Designing a minibinder against a cyclophilin-like fold protein

The target is a cyclophilin-like fold protein from Mammaliicoccus sciuri.

Target sequence: MNKIKVDIDSIRCNLNIIESDTTKKLIDHLPLTMTMEDLNKNEKYYFFNLTLPIHSKKVKKIKKGDVMLYGDNCLVIFYKDFETNYAYTPIGKLENFNDFAILEEKSSITVSFEKYE

Starting binder: ESRYARRFRAQMAGLSPEQRKAAAERLKQQADQGRQNSGIPDLYQQLEFLYDRYLEAVEDPELAGQTAERILALLDEIEAAQ

Structure prediction before any mutation:
């Protein structure tokens, strides 16, 4: 499975999945609905109640729409371009979502991940 | 407010940005040890995340202050859980 359905505050888009044992475990626990909180005006984050396999690497450059795992249970959606020295396990990248500027104005958003049929 | 939260406030008071950065890096290392050695590893992992974000925002007092408020609340939760 290379793609899952995403709703961000009722705006439908997709997540292009990077295939790994991490994303396989995430997909096995769908559907998920998450209230994601803002930090630093560049990311939304959510701590799962489950743990995922860690394959952290330094990504150096974050691009808006990148979806990453921090540690073993923190999902992060980045909505700005910036450089970082921190390591993440890659999850995927948002596709067909263009409302990144609106995310900066919201302290939280509701995000749903679902499988395609 | 917890003793952990009062300690954080006291430790950060009066520090320069460089000193706050060094203090936060040390506190992250301590949170990593708490994650490995406690019965509440999820809370210490959240604390490590918040220290990383505090470090990213250390030069912006408004953003660092917002992250510090979340750190203080989490320290209260950690003390209550132990």

All structures and outcomes here come from computed predictions, not measurements.

Trial 1 changes the starting binder, our first reference, by Q45V and R70E. This variant is predicted to lose affinity. On helix 4, R70 lies against target L39 and hydrogen bonds to target Y45 and the D38 backbone. Glutamate reverses the charge and bonds instead to target N40 and Y86, with the binder docked differently. Position 45 makes only marginal contact before and after.

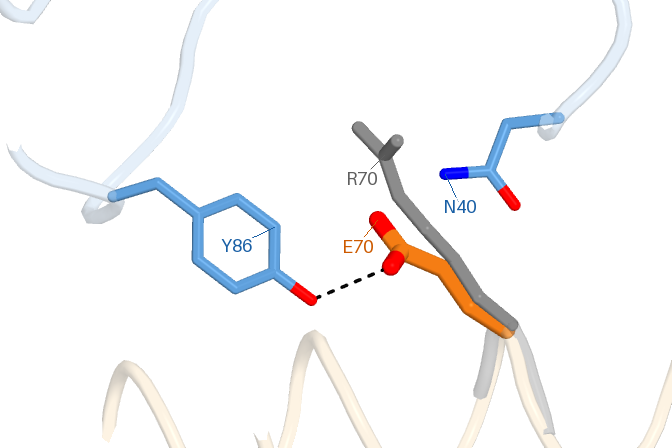
R70E with target N40 and Y86, the old binder laid onto the new pose; the old side chain is gray, the new orange and the target's residues blue. Dashes in these pictures mark polar contacts in a single prediction; some don't hold up in repeat predictions, and the text doesn't count them.

Trial 2 makes Q46Y and D52N, both on helix 3. Predicted affinity, set against the reference, comes out far behind. Q46 rests on target F47, while D52 hydrogen bonds to target Y70 and has a backbone hydrogen bond with target Y86. The variant has no reliable docking. Asparagine keeps aspartate's shape, so the charge may matter, but the bulkier tyrosine could also contribute.

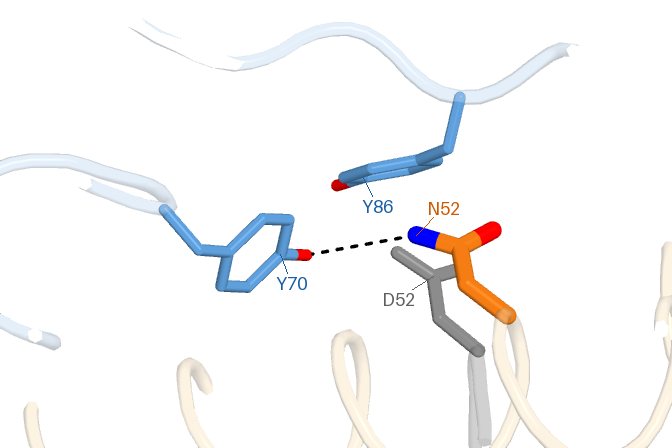
D52N with target Y70 and Y86.

Trial 3 introduces E48M and L55M on helix 3. In silico, they should raise affinity for the target. Positions 48 and 55 only graze target Y70 and Y86 respectively, before and after, although binder L63 gains contact with target K41. Flexible, uncharged methionine may suit these aromatic neighbours, but the contacts do not clearly explain the gain. Both changes enter the reference.

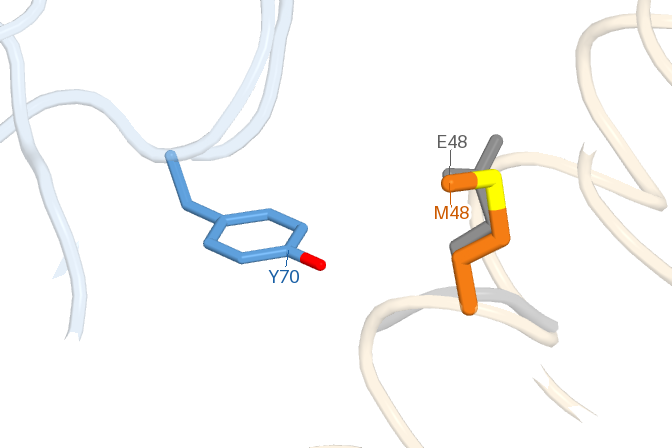
E48M beside target Y70.

Trial 4 pairs Q46H with R70Q. As modelled, this variant may well bind far less tightly than the reference. No dependable pose emerges. Glutamine is shorter than arginine and neutral, so it may fail to hold target D38, L39 and Y45, though its effect cannot be separated from that of histidine beside target F47.

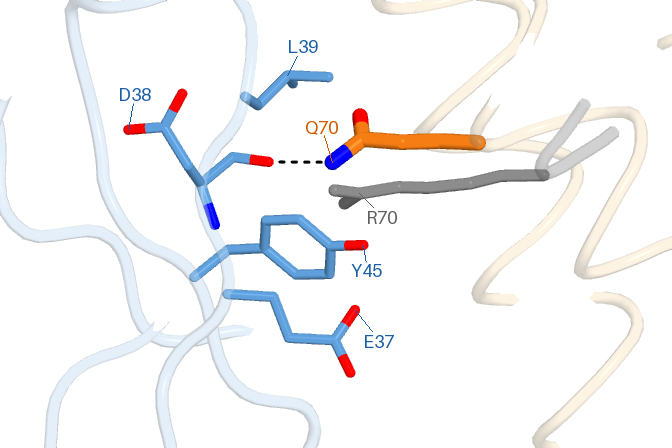
R70Q with target E37, D38, L39 and Y45.

Trial 5 makes Q46Y and A57I, and the binder loses predicted affinity. Y46 keeps the contact with target F47 and adds packing and a hydrogen bond to target Y45. I57 settles against target N40, and binder L50 reaches target L39. These additions leave the loss unexplained: a larger interface need not be a better one.

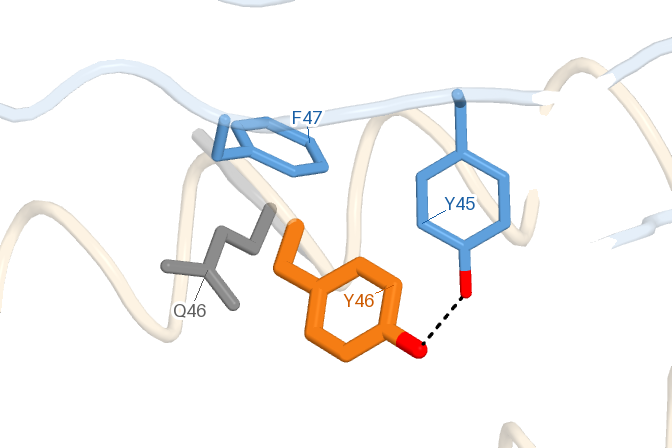
Q46Y with target Y45 and F47.

Trial 6 combines Q46V and R53W. Computed affinity falls far behind the reference. From helix 3, R53 forms a salt bridge with target E43, a hydrogen bond with target Y88 and a backbone hydrogen bond with target N40, while leaning on target L39. Tryptophan cannot supply that charge, which may be one reason the variant finds no convincing pose.

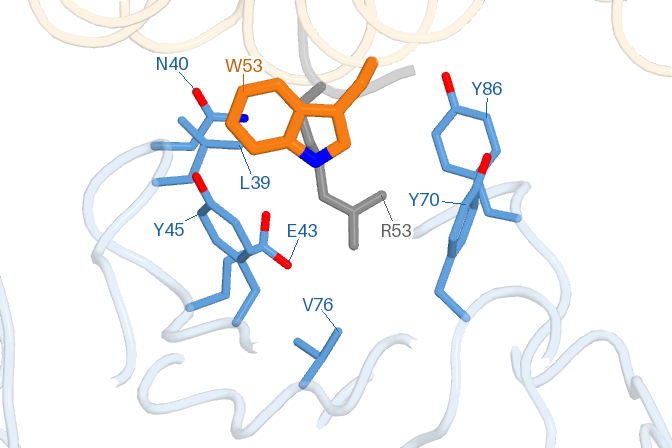
R53W, laid onto the reference pose, with target L39, N40, E43 and their neighbours.

Trial 7 makes D52Q and L63D. In silico, these should lower affinity sharply. The new docking is uncertain. Glutamine lengthens and neutralises the side chain that bonds to target Y70, while aspartate puts a charge on helix 4 where leucine lies against target N40 and K41. Either could disturb the fit.

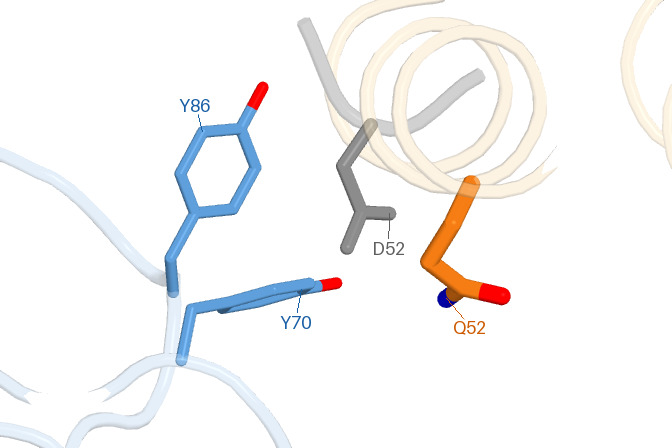
D52Q with target Y70 and Y86.

Trial 8 tests D52T and L63F at the same positions. By prediction, the variant may well bind much more weakly than the reference. Its placement is again unresolved. Threonine has a hydroxyl but may not reproduce aspartate's bond to target Y70, and phenylalanine may be too bulky beside target N40 and K41.

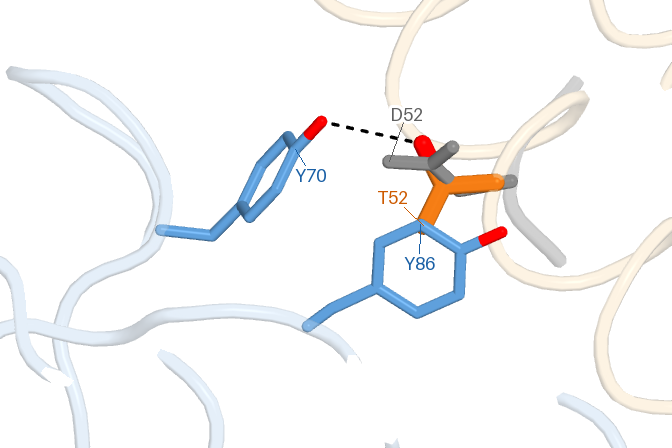
D52T with target Y70 and Y86.

Trial 9 brings F49V and E56N to helix 3. The variant is expected to lose a great deal of affinity. F49 sits in a hydrophobic patch of target L39, Y45, F47, Y70 and C74, which valine is probably too small to fill. E56 lies on target Y86, near the like charge of target E43. Any relief from removing that charge is not enough to preserve a reliable pose.

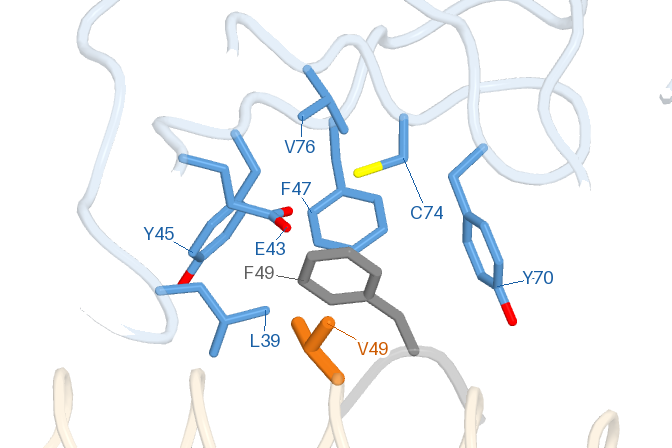
F49V with target L39, E43, Y45, F47, Y70, C74 and V76.

Trial 10 makes K28F and E56T. Modelled affinity comes out far behind that of the reference. K28, on helix 2, only brushes target Y70, and threonine may be too short to replace E56 against target Y86. These modest contacts do not readily explain why the variant has no trustworthy docking.

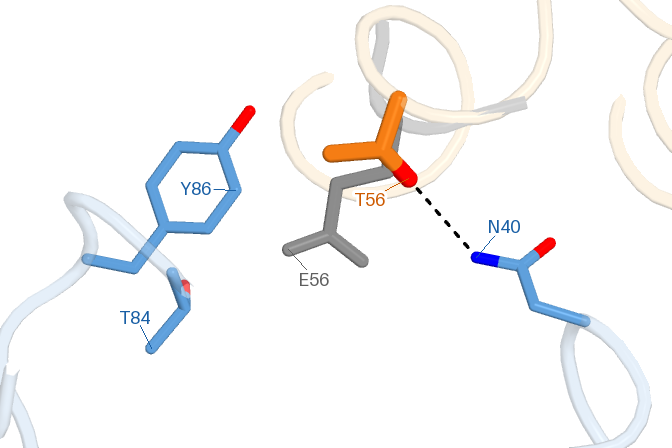
E56T with target N40, T84 and Y86.

Trial 11 introduces D42S on helix 3 and T67V on helix 4. In silico, the pair should raise affinity. D42 has no consistent partner, whereas the small, polar serine makes both backbone and side-chain hydrogen bonds with target N73. Valine, like threonine, only skims target L39 and N40. Binder Q45, F49 and L50 gain packing against target G71, V76 and F47 respectively, while binder R70 loses it against target L39. Helix 3 seems to seat more closely, though neither change can take sole credit. Both join the reference.

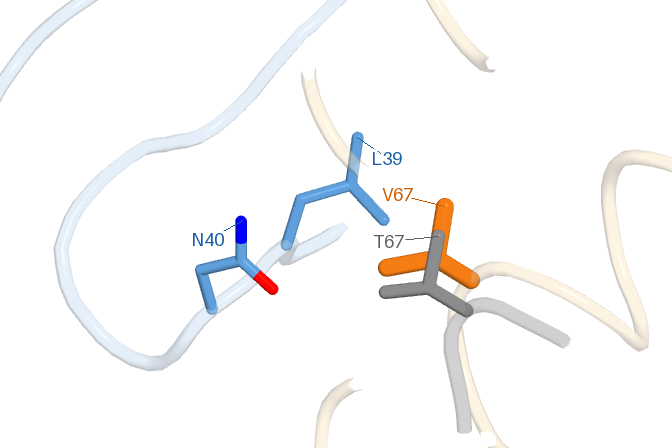
T67V beside target L39 and N40.

Trial 12 makes M48V and L63H. As computed, this variant may well bind far less tightly than the reference. There, M48 now has a backbone hydrogen bond with target Y70, and L63 touches target N40. Valine is less comfortable in a helix and histidine is more polar than leucine, but without a credible new pose these explanations remain guesses.

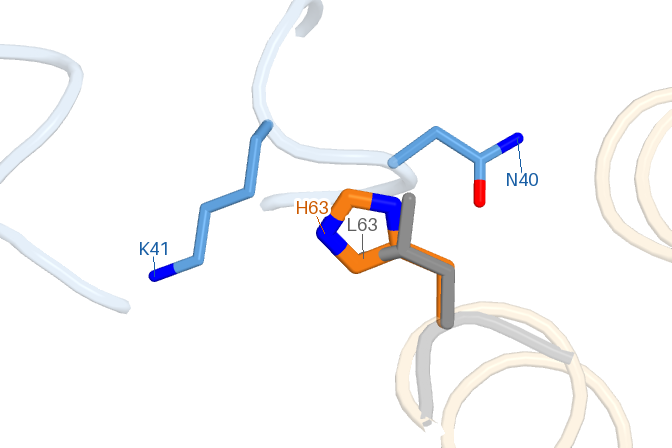
L63H, laid onto the reference pose, with target N40 and K41.

Trial 13 combines Q46K and L50I on helix 3. The binder is predicted to lose much of its affinity. K46 lies against target Y45 and F47, but I50 gives up leucine's packing on target F47. Binder S42 loses its bonds to target N73, and binder Q45 leaves target G71. A new hydrogen bond from binder E56 to target T84 apparently does not compensate.

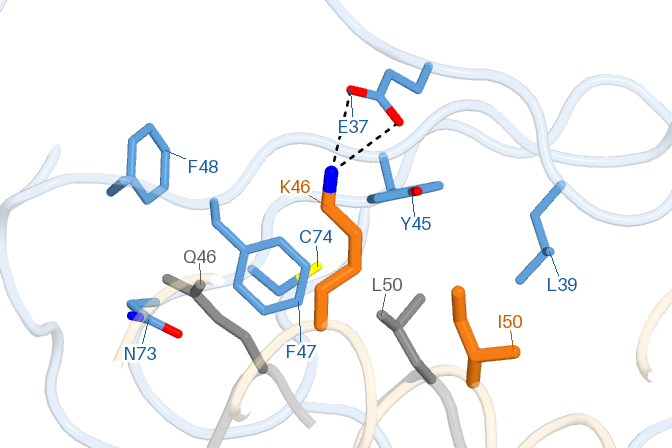
Q46K and L50I with target Y45, F47, N73 and surrounding residues.

Trial 14 makes F49L and R53A. Set against the reference, predicted affinity comes out far behind. Leucine offers the target's hydrophobic patch less surface than phenylalanine, and alanine cannot make arginine's links to target E43 and Y88. With two central side chains trimmed together, no clear binding mode remains.

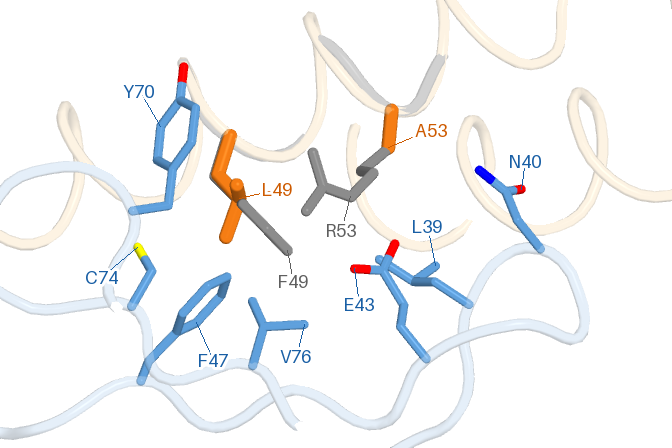
F49L and R53A, laid onto the reference pose, with target residues including L39, E43, F47 and Y70.

Trial 15 tests R53L and M55F. In silico, these should greatly lower affinity. The variant cannot be placed with confidence. Leucine might mimic arginine's hydrocarbon stem against target L39 but cannot pair with target E43. Phenylalanine, meanwhile, puts a rigid ring where methionine scarcely meets target Y86.

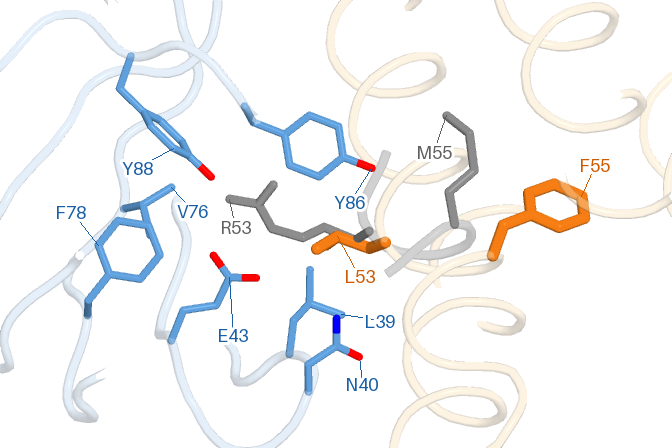
R53L and M55F, laid onto the reference pose, with target residues including L39, E43, Y86 and Y88.

Trial 16 makes S42D and F49E. On this prediction, the variant may well bind much less tightly than the reference. No reliable pose is found. Aspartate displaces the serine that bonds to target N73, and glutamate would carry a charge into the hydrophobic patch, where shedding its water is likely to be costly.

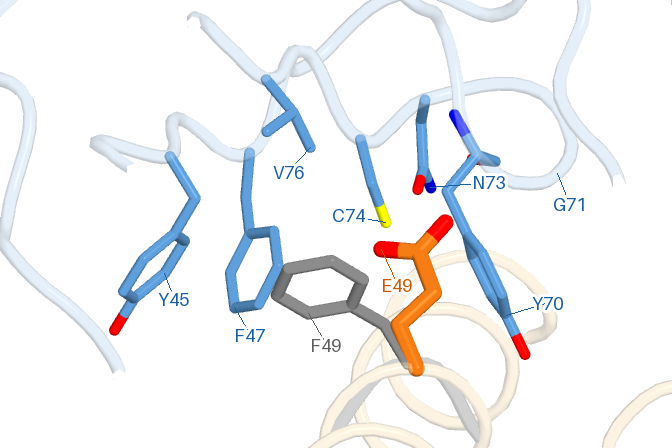
F49E, laid onto the reference pose, with target Y45, F47, Y70, C74, V76 and their neighbours.

Trial 17 introduces M55I and R70K, and the binder gains predicted affinity. In the reference, R70 has a salt bridge with target E37 and hydrogen bonds to target Y45 and the D38 backbone. Lysine drops those hydrogen bonds, keeps the salt bridge and lies against target L39 and Y45. Charge and packing may therefore suffice here. Isoleucine remains at the fringe of target Y86, but its contribution cannot be excluded. The reference takes both changes.

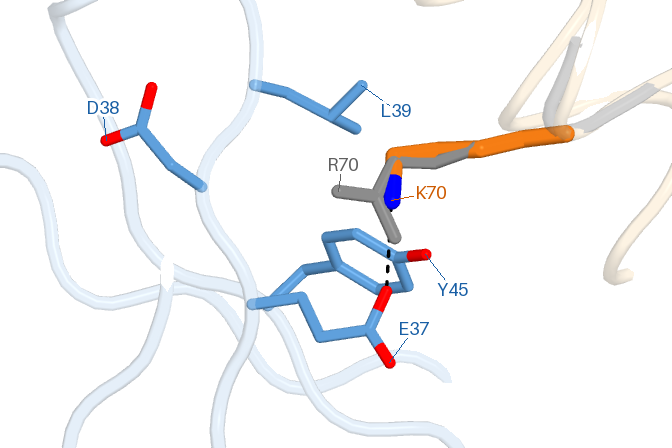
R70K with target E37, D38, L39 and Y45.

Trial 18 makes F49L and I55T. Computed affinity lands far behind the reference. Leucine keeps target F47 and Y70 and reaches target G71, but loses target L39, Y45, C74 and V76. Threonine has no lasting contact. The binder shifts, breaking its S42 bonds to target N73, and new contacts such as a hydrogen bond from binder Q45 to target D72 seem a poor exchange.

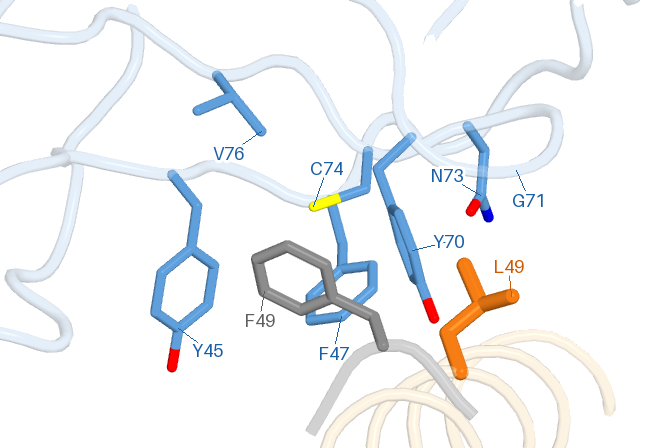
F49L with target Y45, F47, Y70, G71, N73, C74 and V76.

Trial 19 pairs Q46E with K70R. In silico, they should lower affinity substantially. E46 still rests on target F47. Arginine recovers its hydrogen bonds to target D38 and Y45 but lacks the salt bridge to target E37. As in trial 13, which also changes position 46, binder S42 and Q45 let go of target N73 and G71 while binder E56 bonds to target T84. This suggests that position 46 influences how helix 3 sits.

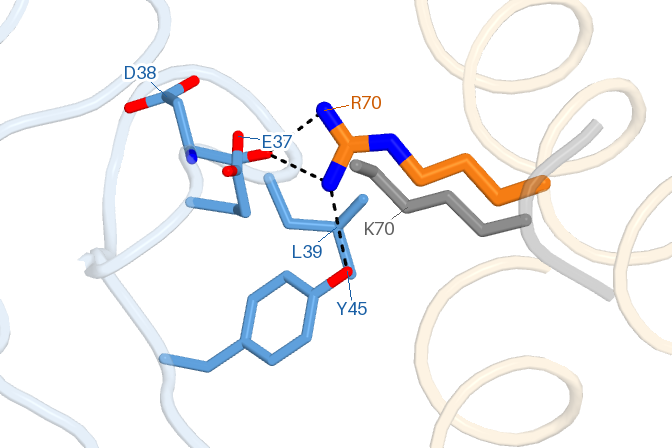
K70R with target E37, D38, L39 and Y45.

The best design overall is that of trial 17, carrying D42S, E48M, L55I, T67V and R70K relative to the start. Its predicted binding is far better than the starting binder's, and its interface is modelled with confidence.

Final binder: ESRYARRFRAQMAGLSPEQRKAAAERLKQQADQGRQNSGIPSLYQQLMFLYDRYIEAVEDPELAGQVAEKILALLDEIEAAQ

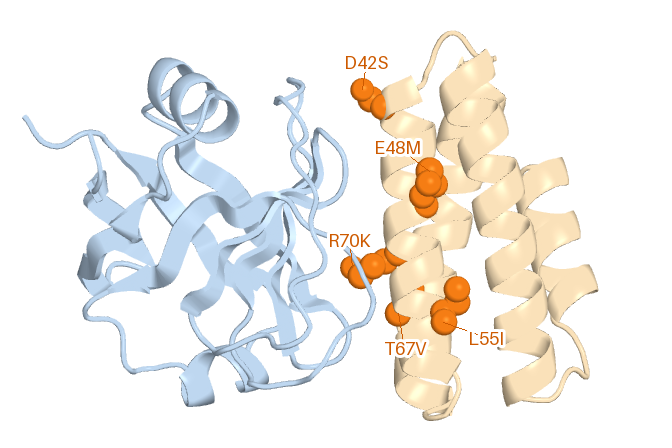
The whole final complex, with the target pale blue, the binder pale orange and side chains that differ from the start as orange spheres.

Against this target, the predictions favor an interface built around binder helix 3. An aromatic F49 fills the patch of target L39, Y45, F47, Y70, C74 and V76. A long, positive R53 engages target E43 and Y88, and a short, acidic D52 meets target Y70 and Y86. Around this core, they favor a small hydrogen-bonding S42 for target N73, neutral Q46 and hydrophobic L50 on target F47, M48 beside target Y70, and E56 on target Y86. Helix 4 supplies nonpolar L63 and V67 against target N40 and L39 respectively, and a positive K70 for target E37.

The predictions disfavor variants that shrink or charge binder F49, remove the charge at 52, 53 or 70, or replace Q46, E56 or L63. Since every trial changes two residues, these preferences are inferences. The favored designs leave the central side chains intact and adjust the edges of the interface.